# Mutating a nanobody against a DUF2590 family protein

The starting design was a 117-residue nanobody (VHH) that set all three CDR loops against a mostly helical face of a DUF2590 family protein from Desulfobacterales. Nothing here was measured: the structures and the effects of mutations are all computed predictions.

Target (possibly one domain of the protein): MAMYLDLLIEDDDLVLDAGGNPVTITDRDVIAQDLVHMIREEGFLPPLVGNRNRGLVDRTKMMITLAVDNDVRIVPGSAAIDEVKPGEFYLRAETMDFGPIGFSLEV

Starting nanobody: QVQLVESGGGLVQAGGSLRLSCAASGITVSIYSMAWYRQDPGKQRALVARISLMGITEYDDSVKGRFTISRDNAKNTVHLQMNSLKPEDTAVYYCNAFLYGPNPQYWGQGTQVTVSS

Structure prediction before any mutation:
């Protein structure tokens, strides 16, 4: 099986990881896809997106960030969830080796 | 270091009950998908029950209605309540902690469950 890889370019320069290696788009996309999959499979989305119980929403946000921070590819403590508007949530985090990631939390 | 330690196995007559416990150290069970697997001689481990971080449970068809997985976050433990046991339930049962992707997966040493006729 072949994977397509491309280099991440920012401000006309390669983005480098902590070890000085060029960052690829696939590396961050893989991490983001894994996190989206985990969030869906663990059942986090129904209590978060469609729920009026603020306590449950806040607890769910906390649990998601703890789970994301537990991923070995994520800088511990870097995960956060922003409520862009009611019922619409965006996760952001820093990867250990590939810079920031973020994605919308969708059912 | 991460350890999962199973207890509660043993010999029981058909129709009886056992409660398996899995005590975790080095990880917090509340942020892992936790599961019980069984292994029959000469076979791969097979999923018996799973509980997600949000408490969603999944069971093998052969144990639905008889087994219940639960998590006690305060004690950092996972349990498998096994009721109406049958000789076919005889196996080594393993506790498993999984956070998906390339993250480490952890296993206990297993506990023997033997159900006599």
């Amino acid at each position: 099986m072949a994977m397509y890889l491309d280099l991440l370019i920012e401000d006309d320069d390669l983005v480098l990881d902590a070890g000085g290696n060029p960052v690829t788009i696939t590396d961050r996309d893989v991490i983001a896809q894994d996190l989206v999959h985990m969030i869906r499979e663990e059942g986090f989305l129904p209590p978060l997106v469609g729920n009026r119980n603020r306590g449950l929403v806040d607890r769910t946000k906390m649990m998601i960030t703890l789970a994301v921070d537990n991923d070995v590819r994520i800088v511990p403590g870097s995960a956060a969830i922003d409520e862009v508007k009611p019922g619409e949530f965006y996760l952001r985090a820093e990867t250990m080796d590939f810079g920031p990631i973020g994605f919308s939390l969708e059912v | 270091q991460v350890q999962l330690v199973e207890s509660g196995g043993g010999l029981v007559q058909a129709g009886g009950s056992l409660r398996l416990s899995c005590a975790a150290s080095g990880i917090t069970v509340s942020i892992y998908s936790m599961a019980w697997y069984r292994q029959d001689p000469g076979k791969q481990r097979a999923l018996v029950a799973r509980i997600s971080l949000m408490g969603i449970t999944e069971y093998d068809d052969s144990v639905k209605g008889r087994f219940t997985i639960s998590r006690d976050n305060a004690k950092n433990t996972v349990h498998l309540q096994m009721n109406s046991l049958k000789p076919e339930d005889t196996a080594v049962y393993y506790c498993n902690a999984f956070l998906y992707g390339p993250n480490p997966q952890y296993w206990g040493q297993g506990t023997q469950v033997t159900v006599s006729s």

Residues are numbered sequentially along each chain, without an antibody numbering scheme. CDR1 sat against target N70. CDR2 hydrogen-bonded to target E42 and covered a largely nonpolar patch around F44 and M63. CDR3 reached from the helix carrying target D34, H37 and M38 to the loop at D71 to R73.

Each mutant was made from the best design so far and compared with it. Mutated residues always belong to the nanobody.

## Y100Q

Y100 in CDR3 lay against target D34, L35, H37 and M38. With glutamine there, predicted affinity was essentially unchanged, and the starting design stayed.

Q100 still touched D34 and M38 and hydrogen-bonded to the D34 backbone. Meanwhile, the hydrogen bond to target N70 passed from nanobody Y32 to the backbone of I31. New polar contacts may have offset the missing ring.

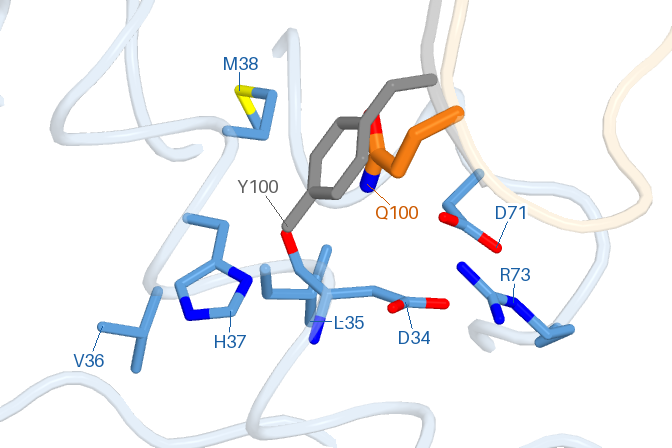
Y100Q beside target D34, H37 and M38, with the old side chain gray, the new one orange and target residues blue. Only one of the repeated predictions is pictured each time, with dashes for its possible hydrogen bonds; the text goes by what most predictions agree on, which may be fewer bonds.

## M54L

M54 in CDR2 contacted target E42, G43, F44, P47 and M63, and made a backbone-to-backbone hydrogen bond with E42. The leucine mutant was a far poorer predicted binder and was discarded.

It had no reliable placement on the target. Both side chains are hydrophobic, so shape is the likely issue: flexible, unbranched methionine may fit where forked leucine cannot.

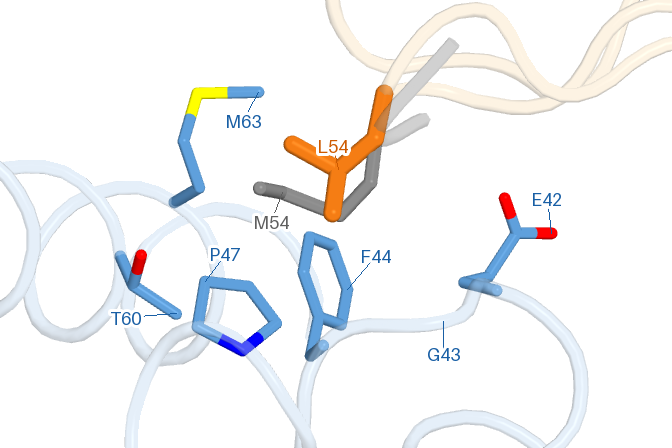
M54L with target E42, F44, P47 and M63.

## L99A

L99 in CDR3 rested on target N70. Trimming it to alanine left the modelled interaction about as strong as before, and the mutation was set aside.

A99 only grazed N70, while neighbouring Y100 left target D34 and picked up E41 and E42. The leucine's bulk seemed dispensable.

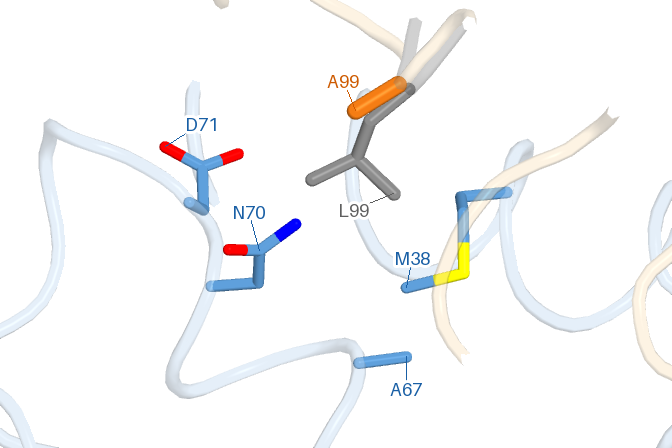
L99A near target M38, N70 and D71.

## Y100L

Leucine took the place of the tyrosine covering target D34, L35, H37 and M38. This was expected to have little effect on affinity, so Y100 stayed.

L100 touched only D34 and H37, and the bond to target N70 again moved from Y32 to the I31 backbone. Apparently this position did not require an aromatic ring.

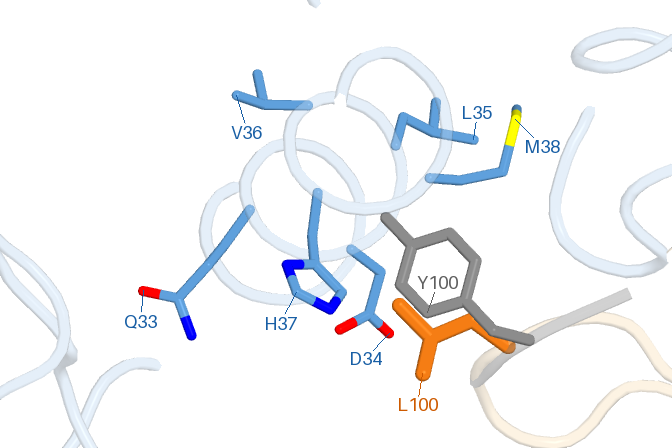
L100 in place of Y100, beside target D34, H37 and M38.

## M54K and I56Q

Both mutations were in CDR2, where M54 covered the target's F44 and M63 patch and I56 just brushed E42 and G43. Predicted affinity decreased sharply, and neither was kept.

No convincing complex emerged. A charged lysine on a nonpolar patch is a plausible cause, given the sensitivity to M54L, but this mutant could not separate the two changes.

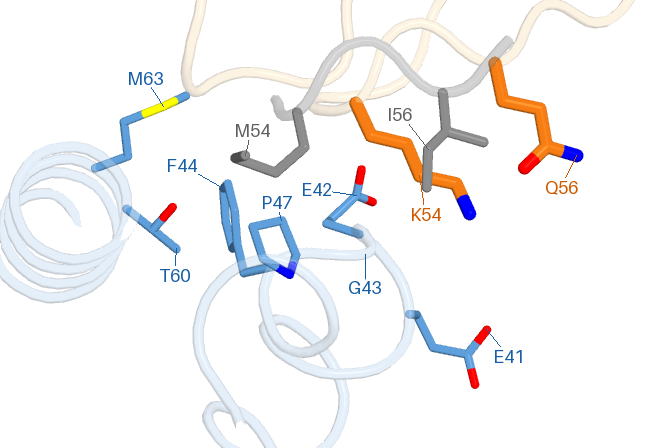
M54K and I56Q near target E42, G43, F44 and M63.

## L99V

Here the leucine against target N70 became a shorter, β-branched valine. The mutant was neither a better nor a poorer predicted binder, and was not adopted.

V99 hardly reached N70, and Y32 lost its hydrogen bond to that residue. As with alanine, close packing from position 99 appeared to matter little.

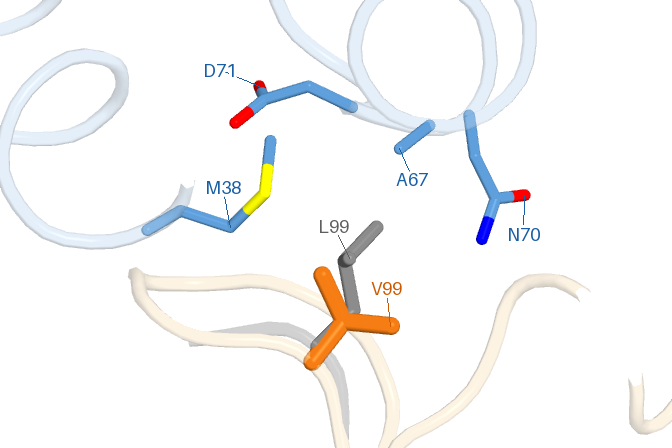
L99V with target M38, A67 and N70.

## Y100E and G101S

In CDR3, Y100 lay along the target helix from D34 to M38, and G101 lightly touched D34. The modelled interaction got much weaker with this pair, which was dropped.

The nanobody no longer had a well-defined position. Glutamate could be repelled by target D34 and E41, which would explain why neutral glutamine was tolerated. Losing glycine's flexibility might also have contributed.

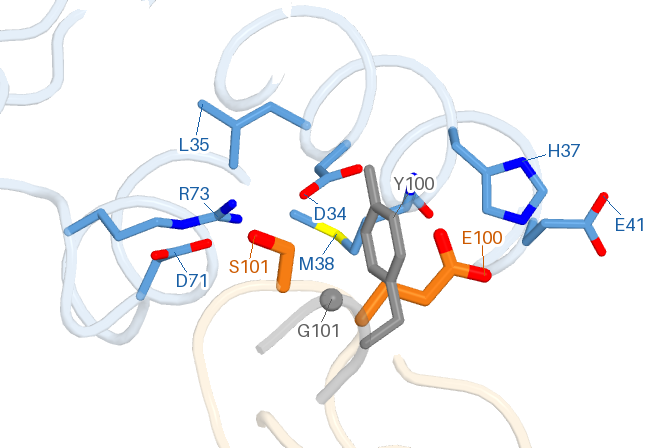
Y100E and G101S laid onto the earlier design's pose, near target D34, H37, M38 and E41.

## G101D

This time the glycine at the edge of target D34 was changed alone, to aspartate. Predicted affinity held roughly steady, and G101 was retained.

D101 made only glancing contact with D34 and R73, and M54 lost its backbone bond to target E42. Since position 101 accepted a side chain, even an acidic one, Y100E became the likelier cause of the previous result.

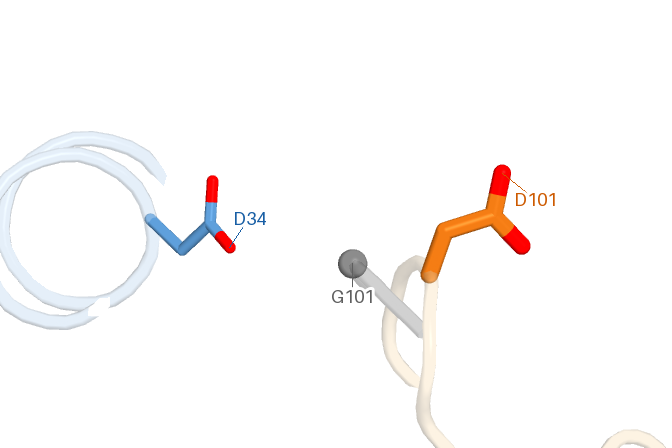
G101D next to target D34.

## I56Q and Y100W

I56 skimmed target E42 and G43, while Y100 covered D34, L35, H37 and M38. Together these mutations made no real difference to predicted affinity, so the starting design stood.

Q56 stayed peripheral. W100 lay on target M38 and E41 and hydrogen-bonded to E42, trading one set of contacts for another. Tolerance of I56Q here pointed toward M54K as the problem in the earlier CDR2 pair.

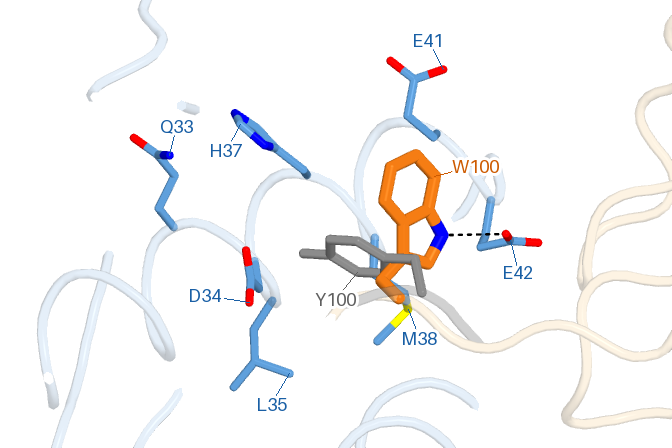
Y100W among target H37, M38, E41 and E42.

## I31D

I31 in CDR1 leaned on target N70. Aspartate there was expected to reduce affinity greatly and was rejected.

The mutant could not be placed with confidence. Target L66 and A67 lie close by, and burying a carboxylate beside them would probably cost hydration without supplying a charged partner.

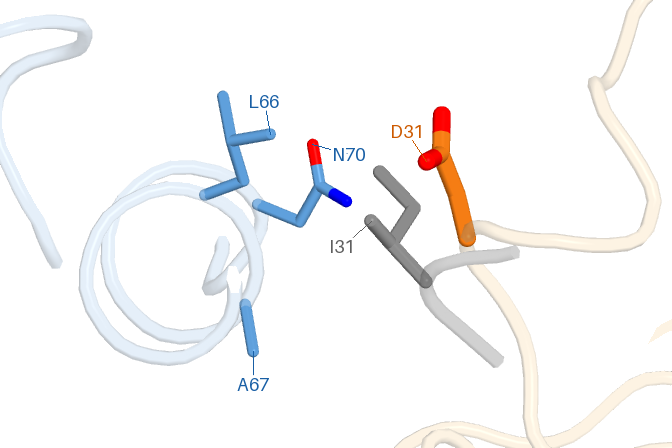
I31D beside target L66, A67 and N70.

## L53I

L53 in CDR2 sat against target E42 and F44, with its backbone hydrogen-bonded to E42. Swapping it for isoleucine produced a large increase in predicted affinity, and this mutant became the best design so far.

I53 kept the same contacts, and M54 actually lost touch with target P47, so the contacts did not explain the gain. Perhaps β-branching fitted the surface better or steadied the loop.

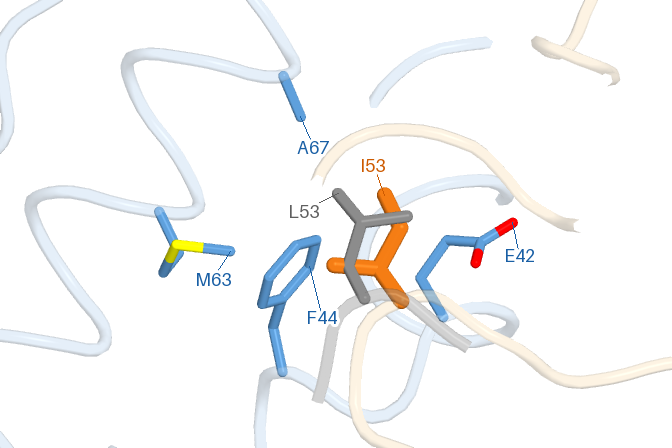
L53I with target E42, F44 and M63.

## Y32F and P102F

On the I53 background, Y32 in CDR1 hydrogen-bonded to target N70, and P102 in CDR3 rested on R73. The double phenylalanine mutant was a much poorer predicted binder, and both original residues stayed.

F32 touched N70 without the hydrogen bond, F102 still met R73, and I31 gained target L66. Earlier mutants had lost the Y32 bond at little cost, so removing proline's backbone constraint may have mattered, though neither mutation was tested alone.

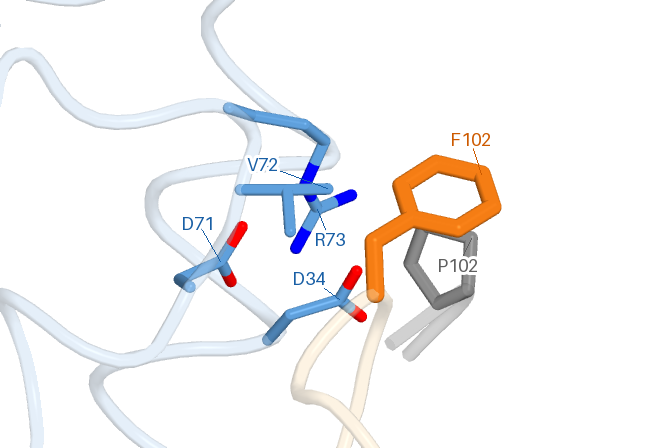
P102F near target D71, V72 and R73.

## S30L

S30 in CDR1 was only just in contact with target M63. With leucine, the modelled interaction got stronger, and S30L was carried forward alongside L53I.

L30 settled against M63, and I31 added contact with target L66. The larger hydrophobic side chain probably covered nonpolar helix surface that serine had left exposed.

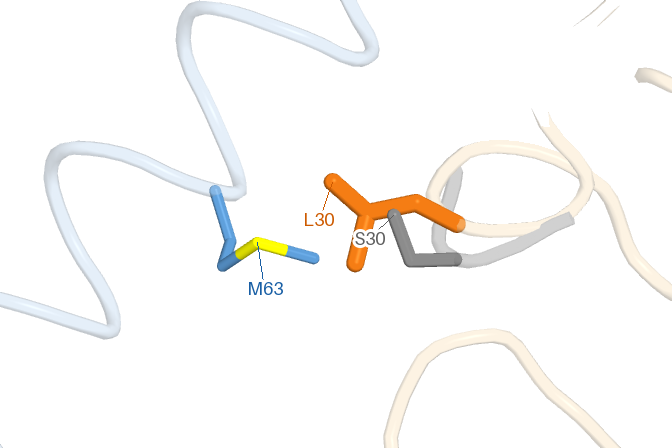
S30L beside target M63.

## L30G and Y100F

L30 now lay on target M63, while Y100 touched D34, H37 and M38 and hydrogen-bonded to H37. Predicted affinity decreased when both were mutated, so the L30/I53 design remained.

G30 scarcely reached M63, and F100 kept only nonpolar contact with H37, although Y32 gained packing against target N70. Undoing the leucine's contribution could account for the decline, but so could part of the lost tyrosine contact.

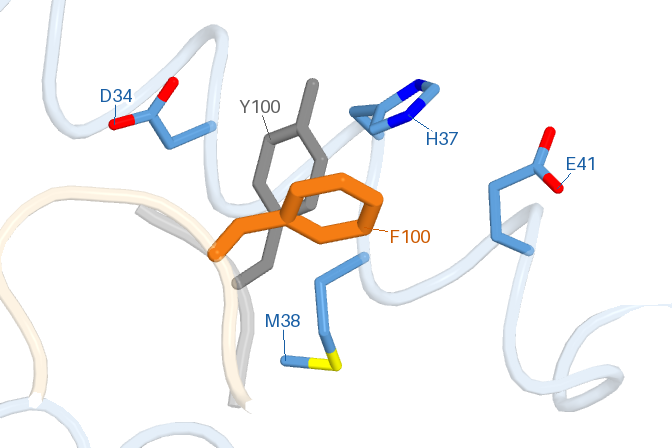
Y100F with target D34, H37 and M38.

## S52R and L99A

S52 in CDR2 touched target E42 and hydrogen-bonded to its backbone, while L99 in CDR3 sat on N70. This combination was expected to enhance affinity, and both mutations joined the best design so far.

R52 formed salt bridges with target E41 and E42, and A99 had no lasting target contact. Nanobody S33 and Y100 gained hydrogen bonds to E42, with Y100 moving from D34 toward E41 much as it had with L99A alone. Because L99A had been neutral in the starting design, charge pairing by arginine was the likelier source of the gain, though S52R was never isolated.

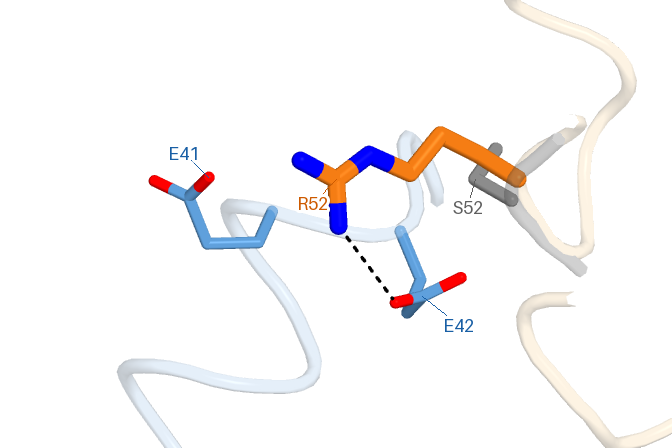
S52R facing target E41 and E42.

## R52E and N103R

R52 paired with target E41 and E42. N103 in CDR3 lay against target D71, hydrogen-bonding to it and to the V72 backbone. Mutating both made the modelled interaction far weaker, and neither change was kept.

There was no dependable pose. E52 would face like charges, while R103 might be too long for asparagine's hydrogen bonds and would sit near target R73. Either could have been enough.

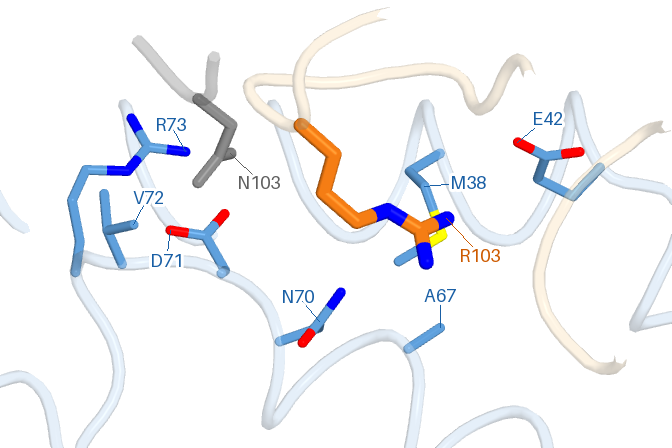
N103R near target D71, V72 and R73.

## Y32K and R52L

These mutations replaced the tyrosine bonded to target N70 and the arginine bridging E41 and E42. The result was a steep decrease in predicted affinity, leaving the best design so far unchanged.

Again the binding mode was uncertain. Leucine cannot form salt bridges and might crowd the glutamates with nonpolar bulk, and lysine may substitute poorly for the tyrosine ring. Their separate effects were unresolved.

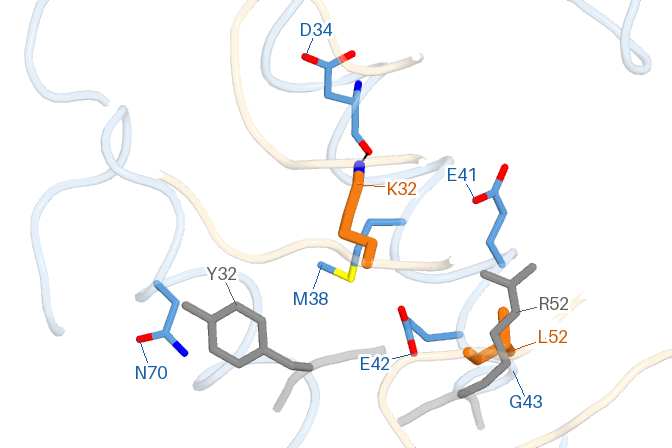
R52L and Y32K with target E41, E42 and N70.

## N103G

Glycine removed the side chain of N103, which was hydrogen-bonded to target D71 and the V72 backbone. This mutant was a far poorer predicted binder, so asparagine stayed.

G103 made no persistent contact with the target. The amide had probably anchored CDR3 to this loop, and glycine may also have made CDR3 floppier.

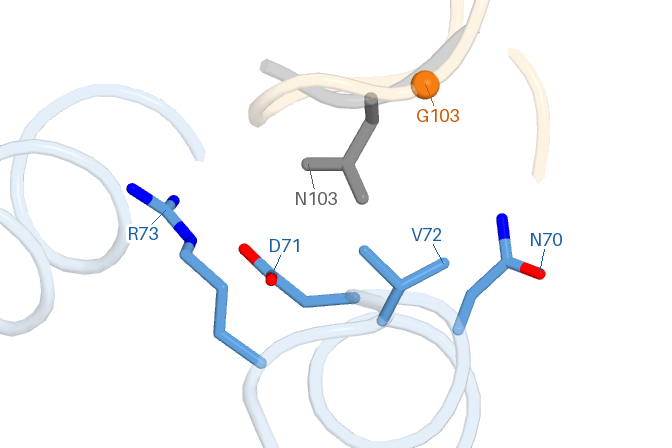
N103G beside target D71, V72 and R73.

## The final design and what this target wants

The best design overall carried S30L, S52R, L53I and L99A. It was a far better predicted binder than the start, with a confidently modelled interface.

Final nanobody: QVQLVESGGGLVQAGGSLRLSCAASGITVLIYSMAWYRQDPGKQRALVARIRIMGITEYDDSVKGRFTISRDNAKNTVHLQMNSLKPEDTAVYYCNAFAYGPNPQYWGQGTQVTVSS

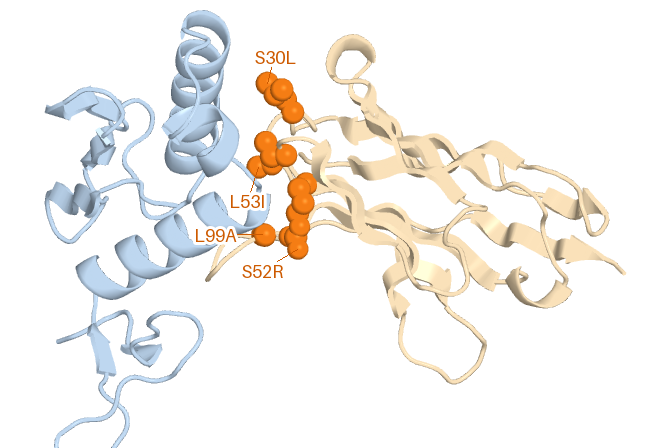
The whole final complex, with the target pale blue, the nanobody pale orange and side chains that differ from the start shown as orange spheres.

The predictions favor hydrophobic side chains of the right shape over target F44, M63 and L66: leucine at nanobody position 30, isoleucine at 31 and 53, and methionine at 54. Shape mattered even among similar residues, as L53I and M54L showed in opposite directions.

At the target's acidic E41 and E42, they favor arginine at 52, seen together with alanine at 99 and supported by hydrogen bonds from S33, Y100 and the CDR2 backbone. At target N70 to R73, they favor keeping asparagine at 103 and, less certainly, Y32 and P102. Positions 56, 99 and 101 looked more forgiving, and position 100 accepted several uncharged side chains.

The clearest things to avoid are aspartate at 31, leucine at 54 and glycine at 103. Lysine at 54 and glutamate at 52 or 100 also look unfavorable, although that evidence came only from double mutants.